Working through a nanobody interface with Leptospira LA_2381

The starting design is a 125-residue nanobody modelled against the UPF0102 protein LA_2381 from Leptospira. None of these binders has been made or assayed, so every structure and every effect on binding is a prediction.

Target sequence: MSKLKKRKGDEGESIASNFLISLDHEILKRNYRFLHCEIDIISVKEEVLYFSEVKFWKEFKFFDPRFTFNLAKQTKMRKAAKGFLAENLSFQNHFVSFCLVSVNEKKGCKYYLDLF

Starting nanobody: QVQLVESGGGSVQAGGSLRLSCAASGSVSRIRAMGWFRQAPGKEREGVAALNTRDGSTYYADSVKGRFTVSLDNAKNTVYLQMNSLKPEDTALYYCAALYLLGYTPNNEVYRTYWGQGTQVTVSA

A model of the two together, with the target as the first chain:
Amino acid sequence: MSKLKKRKGDEGESIASNFLISLDHEILKRNYRFLHCEIDIISVKEEVLYFSEVKFWKEFKFFDPRFTFNLAKQTKMRKAAKGFLAENLSFQNHFVSFCLVSVNEKKGCKYYLDLF
Amino acid sequence: QVQLVESGGGSVQAGGSLRLSCAASGSVSRIRAMGWFRQAPGKEREGVAALNTRDGSTYYADSVKGRFTVSLDNAKNTVYLQMNSLKPEDTALYYCAALYLLGYTPNNEVYRTYWGQGTQVTVSA
Repeated sequence: MSKLKKRKGDEGESIASNFLISLDHEILKRNYRFLHCEIDIISVKEEVLYFSEVKFWKEFKFFDPRFTFNLAKQTKMRKAAKGFLAENLSFQNHFVSFCLVSVNEKKGCKYYLDLF
Repeated sequence: QVQLVESGGGSVQAGGSLRLSCAASGSVSRIRAMGWFRQAPGKEREGVAALNTRDGSTYYADSVKGRFTVSLDNAKNTVYLQMNSLKPEDTALYYCAALYLLGYTPNNEVYRTYWGQGTQVTVSA
């Protein structure tokens, strides 16, 4: 990933992280990796663990971003989440939500819960 | 909260057609999109087709473009999937999904996906 794309990705993740904090989430990890699988943000609120992908858009498109969330990405997110739970046994009884946070250049967020 | 009830699944030979229906009830005014997903055995659930309930715009997976059509009857809060030229690889459990607006501020929107129970589509060679 080029330095410009990495820097925009880092900014988008910070915006998403601050947005989740404003919803009373506690951020547990950012850029968690397990066996070449990645979760951009892992957070908790009440009895739910949220595993979020963050996507940055210059402008939001007029289509549902869930259709760009392909099967390979779903599989990788599930695998990374399983790795996180195996490493963090205190969360074994939490409910799990797989989420998307879309961030635009104006720092607006669209947050999608329970995608899969 | 929203409840979704799918119908119209069944068995058909390759080249045939089926029409799926999904009726939404409950707090339907906050639904912003409705669509169809499918899951074949041993695979992850994938998006098939969706439409924006505010302006009627649609989106299709590449694998179904030109064969499937999604439409909405606003009076009945019912989304349809017309599936033509069906192939054995279209065999799957088809789920209706609704994108529900939980809340918003001027810069932020929070959505939840409600899922139906699924209806089986089986396409034989």

Residues are numbered sequentially along each chain, without an antibody scheme. The nanobody's CDR3 lies alongside a target strand, where binder N107, E109, Y111 and T113 form backbone hydrogen bonds with target C109, Y111 and L113. Both chains have a Y111, so watch which is meant. Binder E109 and R112 add salt bridges to target K110 and D114, respectively. CDR2 rests against target F62, F63 and F67, while the framework meets a target helix at L71, Q74 and R78. Each round mutates the incumbent, meaning the best design so far.

Q: Round 1 makes N107G and N108D in CDR3. How does the design fare?

A: The pair is predicted to be damaging and is dropped. Both positions still hydrogen bond to the backbone of target C109, and D108 still lies against target F19, so these contacts do not explain the result. Possible costs are glycine's flexibility, a new charge beside an aromatic ring, and binder R45 approaching the like-charged target R66.

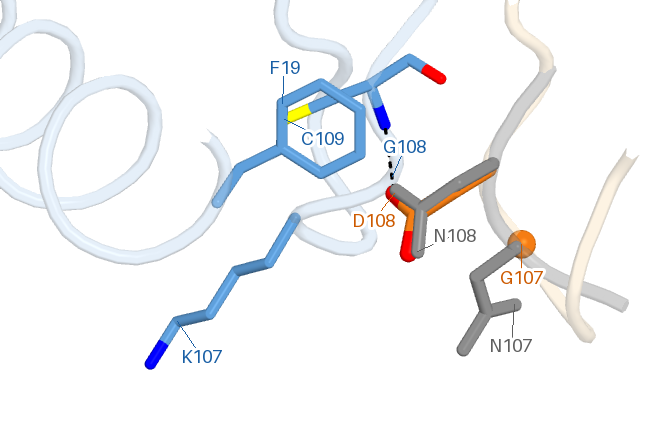
N107G and N108D near target F19 and C109, with old side chains gray, new ones orange and target residues blue. These views use one predicted model apiece and draw its polar contacts as dashes; the text goes by what most predictions agree on, which may be fewer bonds.

Q: What happens in round 2, when N108I and E109L put hydrophobic side chains in CDR3?

A: The calculation strongly disfavors them, and the starting design stays. No reliable pose emerges, so the new contacts are unknown. Isoleucine cannot reproduce the side-chain hydrogen bond from N108 to target C109, nor can leucine form a salt bridge with target K110, and either loss may contribute.

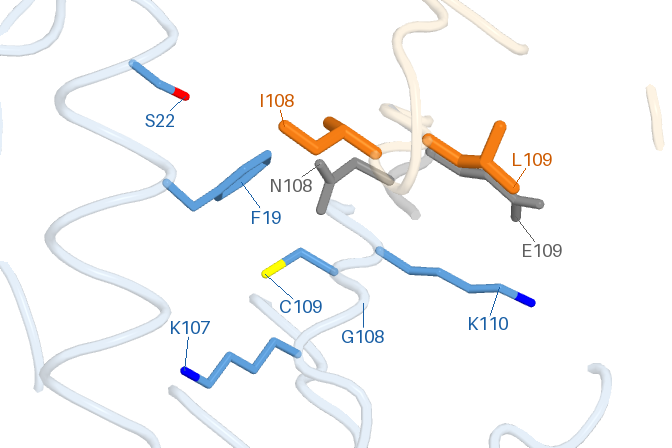
N108I and E109L with target F19, C109 and K110.

Q: Round 3 combines S57V in CDR2 with E109Y and R112N in CDR3. What is the effect?

A: The predicted effect is negative, leaving the incumbent in place. V57 settles against target F62, which serine only grazes. Y109 keeps its backbone bonds and its packing with target K110, but the salt bridge is gone, and N112 gives up the bridge to target D114. The lost charge pairs plausibly outweigh the added packing.

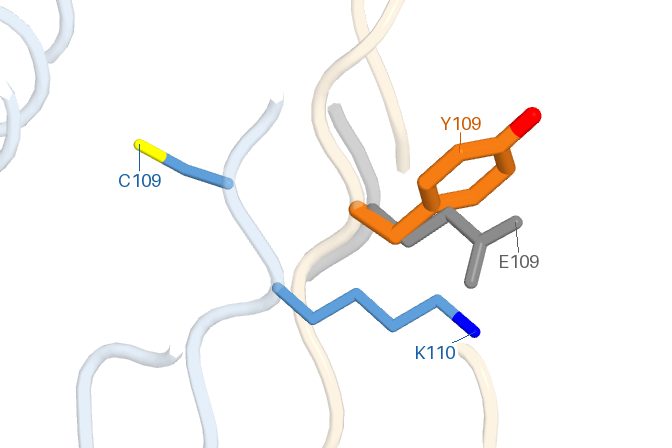
E109Y beside target C109 and K110.

Q: Round 4 changes each CDR, with R32Q, R54G and N108S. What would you expect?

A: This set is predicted to be very damaging and is discarded. S108 touches target F19 and C109 but lacks asparagine's hydrogen bond to the C109 backbone. Binder positions 32 and 54 have no lasting contact before or after. The missing bond is a suspect, though removing positive charge or loosening CDR2 could also matter.

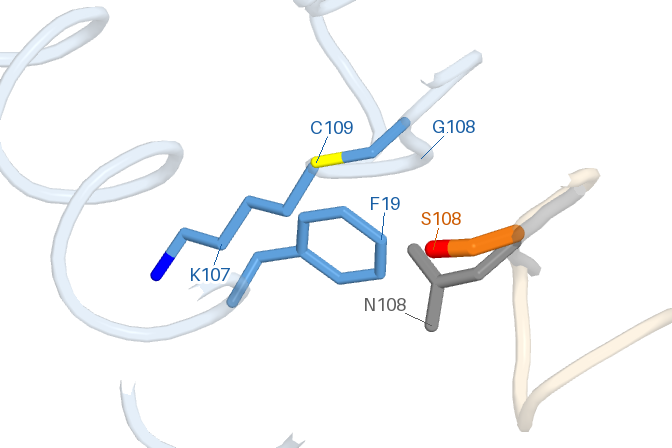
N108S near target F19, G108 and C109.

Q: How do N52H in CDR2 and T113Q in CDR3 perform in round 5?

A: They are predicted to be advantageous, and both enter the incumbent. H52 packs against target F62, as asparagine does. Q113 preserves the backbone bond to target L113, and its longer side chain reaches target R66 to pack and hydrogen bond. That reach may explain the gain, although neither mutation is tested alone.

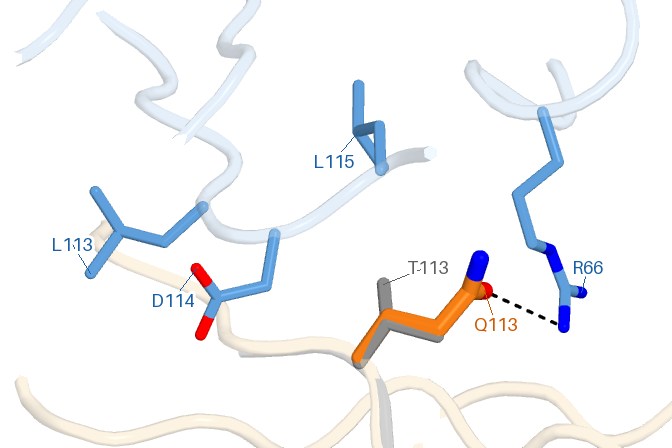
T113Q with target R66, L113, D114 and L115.

Q: Round 6 enlarges side chains with A50V in CDR2 and L99F in CDR3. What follows?

A: The pair is disfavored by the calculation, and neither is kept. Binder position 50 moves from target D64 and F67 to F69, while position 99 leaves target Y112 for F62, F63 and L115. The nanobody shifts, and its Y59 loses a hydrogen bond to the target F62 backbone. The extra bulk seems to displace useful contacts.

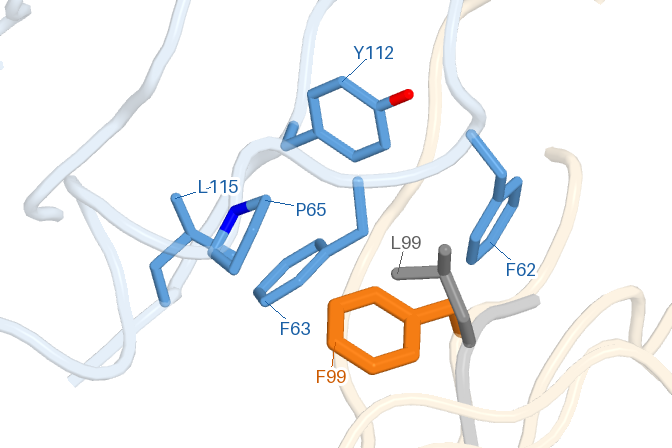
L99F among target F62, F63, Y112 and L115.

Q: Round 7 tries Y59T in CDR2 with L99D and N108E in CDR3. Where does that lead?

A: The predicted effect is strongly negative, so the incumbent stands. The variant cannot be placed with confidence. In the incumbent, Y59 spreads across target F62, F63, D64 and F67, L99 meets target Y112, and N108 meets target F19. Removing a ring and adding carboxylates probably suits these largely aromatic surfaces poorly.

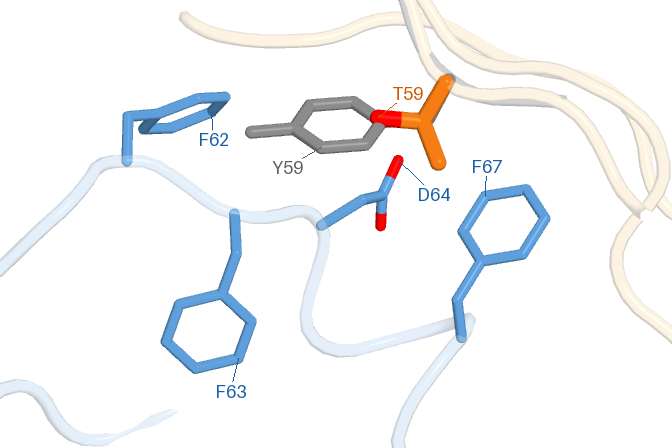
Y59T, with the variant laid onto the earlier design's pose, near target F62, F63, D64 and F67.

Q: What do the CDR3 mutations Y111N and R112K do in round 8?

A: They are predicted to be damaging and are left behind. N111 retains the backbone pairing and contact with target Y112, even adding a hydrogen bond, and K112 still bridges to target D114. The cost may lie elsewhere, since binder E109 loses its salt bridge to target K110 and binder Y59 its hydrogen bond to target F62.

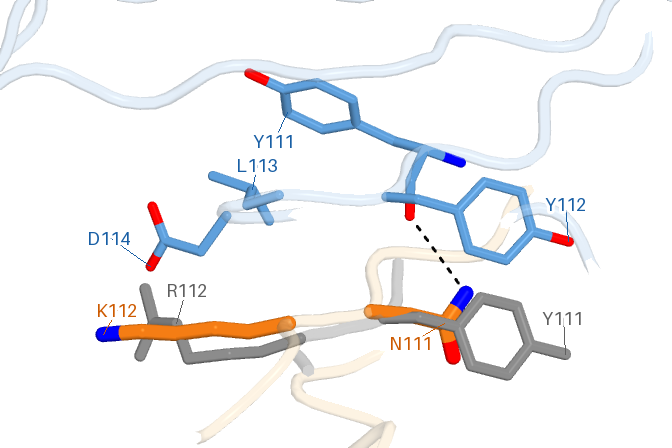
Binder mutations Y111N and R112K opposite target Y111, Y112, L113 and D114.

Q: Round 9 pairs Y59L in CDR2 with V110Y in CDR3. How does it compare?

A: It is heavily disfavored by the calculation, and the incumbent is unchanged. Without a dependable pose, any explanation is tentative. Leucine lacks the ring and hydroxyl that Y59 presents to the target loop around F62, and tyrosine may be too large where binder V110 fits against target Y111.

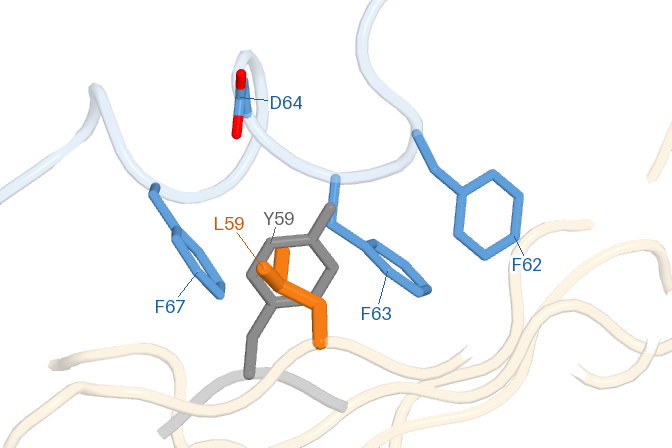
Y59L with target F62, F63, D64 and F67.

Q: Round 10 brings R32K and G35R in CDR1, plus Y59F in CDR2. What is your guess?

A: The predicted effect is positive, and all three are carried forward. Glycine at 35 only brushes target R66, whereas R35 packs against target T68 and hydrogen bonds to it. F59, lacking the hydroxyl, gives up the bond to target F62 and lies on target P65 and F69, nonpolar partners suited to a phenyl ring. Position 32 still has no steady contact.

The nanobody also repositions, bringing its W115 onto target F116 while losing some framework contacts with target R66, L71 and Q74. The benefit may come from this new seating as a whole.

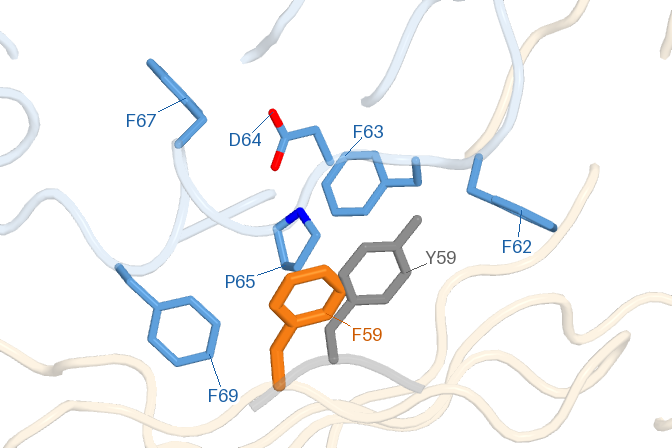
Y59F with target F62, F63, P65, F67 and F69.

Q: Round 11 makes only R35K in CDR1. Does the choice of basic residue matter?

A: Yes, lysine is favored by the calculation and joins the incumbent. K35 keeps the hydrogen bond to target T68 without arginine's packing there. Meanwhile binder A33 gains contact with target F63, and binder Q113 with target L115. This mutation earns the credit alone, perhaps because its slimmer tip lets neighboring surfaces close together.

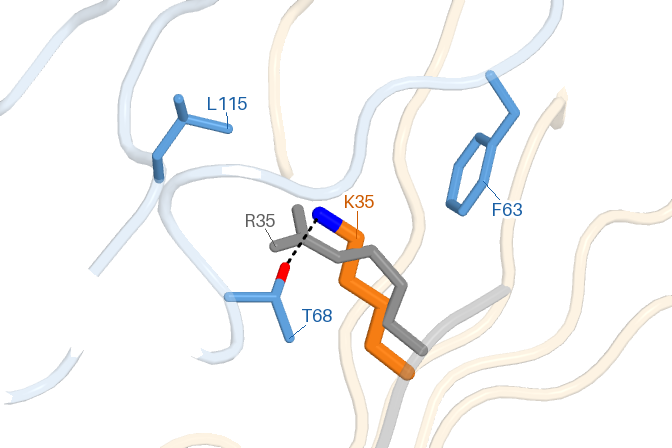
R35K near target F63, T68 and L115.

Q: What comes of round 12, with F59Y in CDR2 and L99F and Y111L in CDR3?

A: The combination is predicted to be severely damaging and is rejected. Y59 keeps target P65 but exchanges F69 for R66. F99 adds target F63 and L115 to its contact with Y112, while binder H52 and Q113 lose their packing on those same residues, which suggests crowding. L111 preserves the backbone pairing but no longer touches target K110.

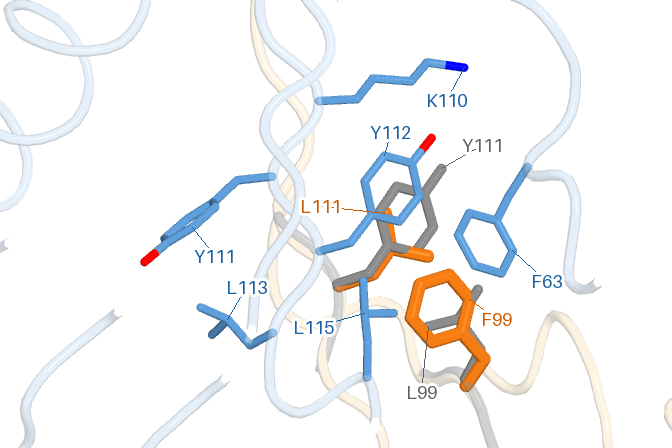
L99F and Y111L with target F63, K110, Y112 and L115.

Q: Round 13 applies D55M in CDR2 with E109D and Q113N in CDR3. Which way does it go?

A: The calculation disfavors it, so none is adopted. The contacts offer little explanation. M55 gains target F62, and N113 keeps its bonds while adding one to the target D114 backbone. D109 retains the salt bridge to target K110 but stops packing against it, a possible cost of the shorter side chain.

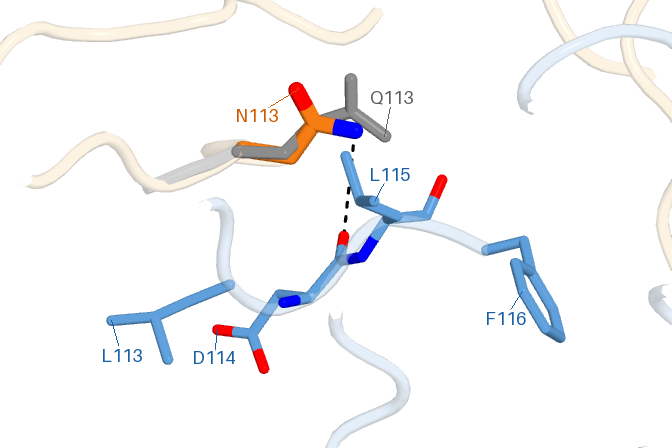
Q113N beside target L113, D114, L115 and F116.

Q: In round 14, F59H in CDR2 accompanies N108D and E109D in CDR3. What results?

A: A large negative effect is predicted, and the incumbent remains. The pose changes, and none of the mutated residues holds a steady contact. Position 59 leaves target P65 and F69, positions 108 and 109 release target F19 and the strand, and binder N107 loses its backbone bond to target C109. A more polar ring and adjacent aspartates may undermine separate anchors at once.

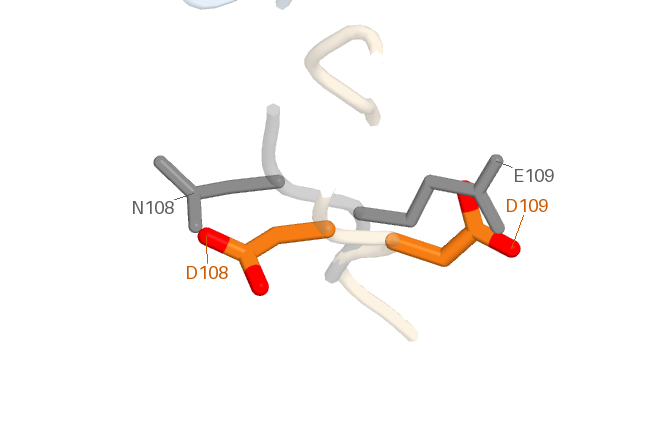
N108D and E109D, with the earlier binder laid onto the new pose.

Q: Round 15 tests Y111I alone in CDR3. What does it change?

A: It is predicted to be tolerated, with essentially no difference, so the incumbent keeps its tyrosine. I111 maintains the backbone bonds to target Y111 and L113 and the packing on target Y112. Contact with target K110 goes, while binder K35 and A50 pick up target F63. An aromatic ring therefore appears dispensable here.

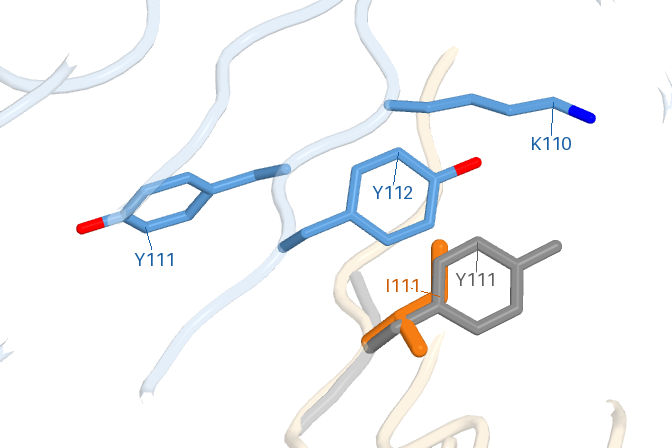
Binder mutation Y111I opposite target K110, Y111 and Y112.

The best design overall is the incumbent from round 11, carrying R32K, G35K, N52H, Y59F and T113Q. The calculation favors it greatly over the start and models its interface with confidence.

Final nanobody: QVQLVESGGGSVQAGGSLRLSCAASGSVSRIKAMKWFRQAPGKEREGVAALHTRDGSTFYADSVKGRFTVSLDNAKNTVYLQMNSLKPEDTALYYCAALYLLGYTPNNEVYRQYWGQGTQVTVSA

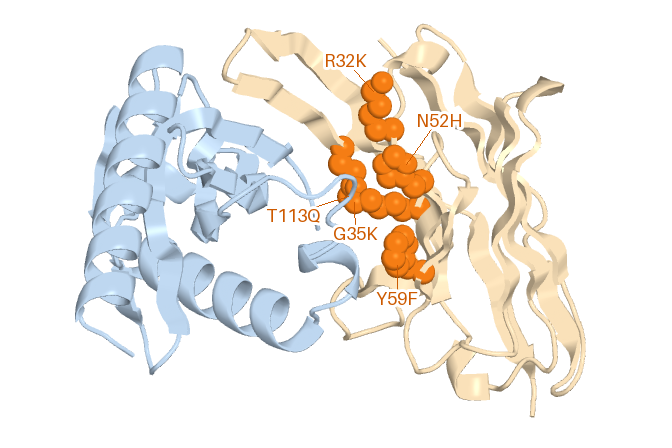
The whole final complex, with the target pale blue, the binder pale orange and side chains that differ from the start as orange spheres.

For this target, the predictions favor a CDR3 that pairs its backbone with the strand from target C109 to L113. Along it, they prefer binder N108 against target F19, E109 for target K110, R112 for target D114, and the modest hydrophobic residues L99 and V110 against target Y112 and Y111. Binder position 111 accepts tyrosine or isoleucine, and glutamine at 113 reaches target L115.

Away from the strand, the favored design has lysine at 35 hydrogen bonding to target T68, histidine at 52 on target F63, and phenylalanine at 59 on target P65 and F69. Framework E44, never varied, pairs with target R78.

The predictions argue against replacing binder N108, neutralizing or shortening E109, adding bulk at 50, 99 or 110, placing charge at 99, and using a nonaromatic or more polar residue at 59. Only the preference for lysine over arginine at 35 and the tolerance of isoleucine at 111 rest on single mutations, so the other lessons are inferences from mutations made together.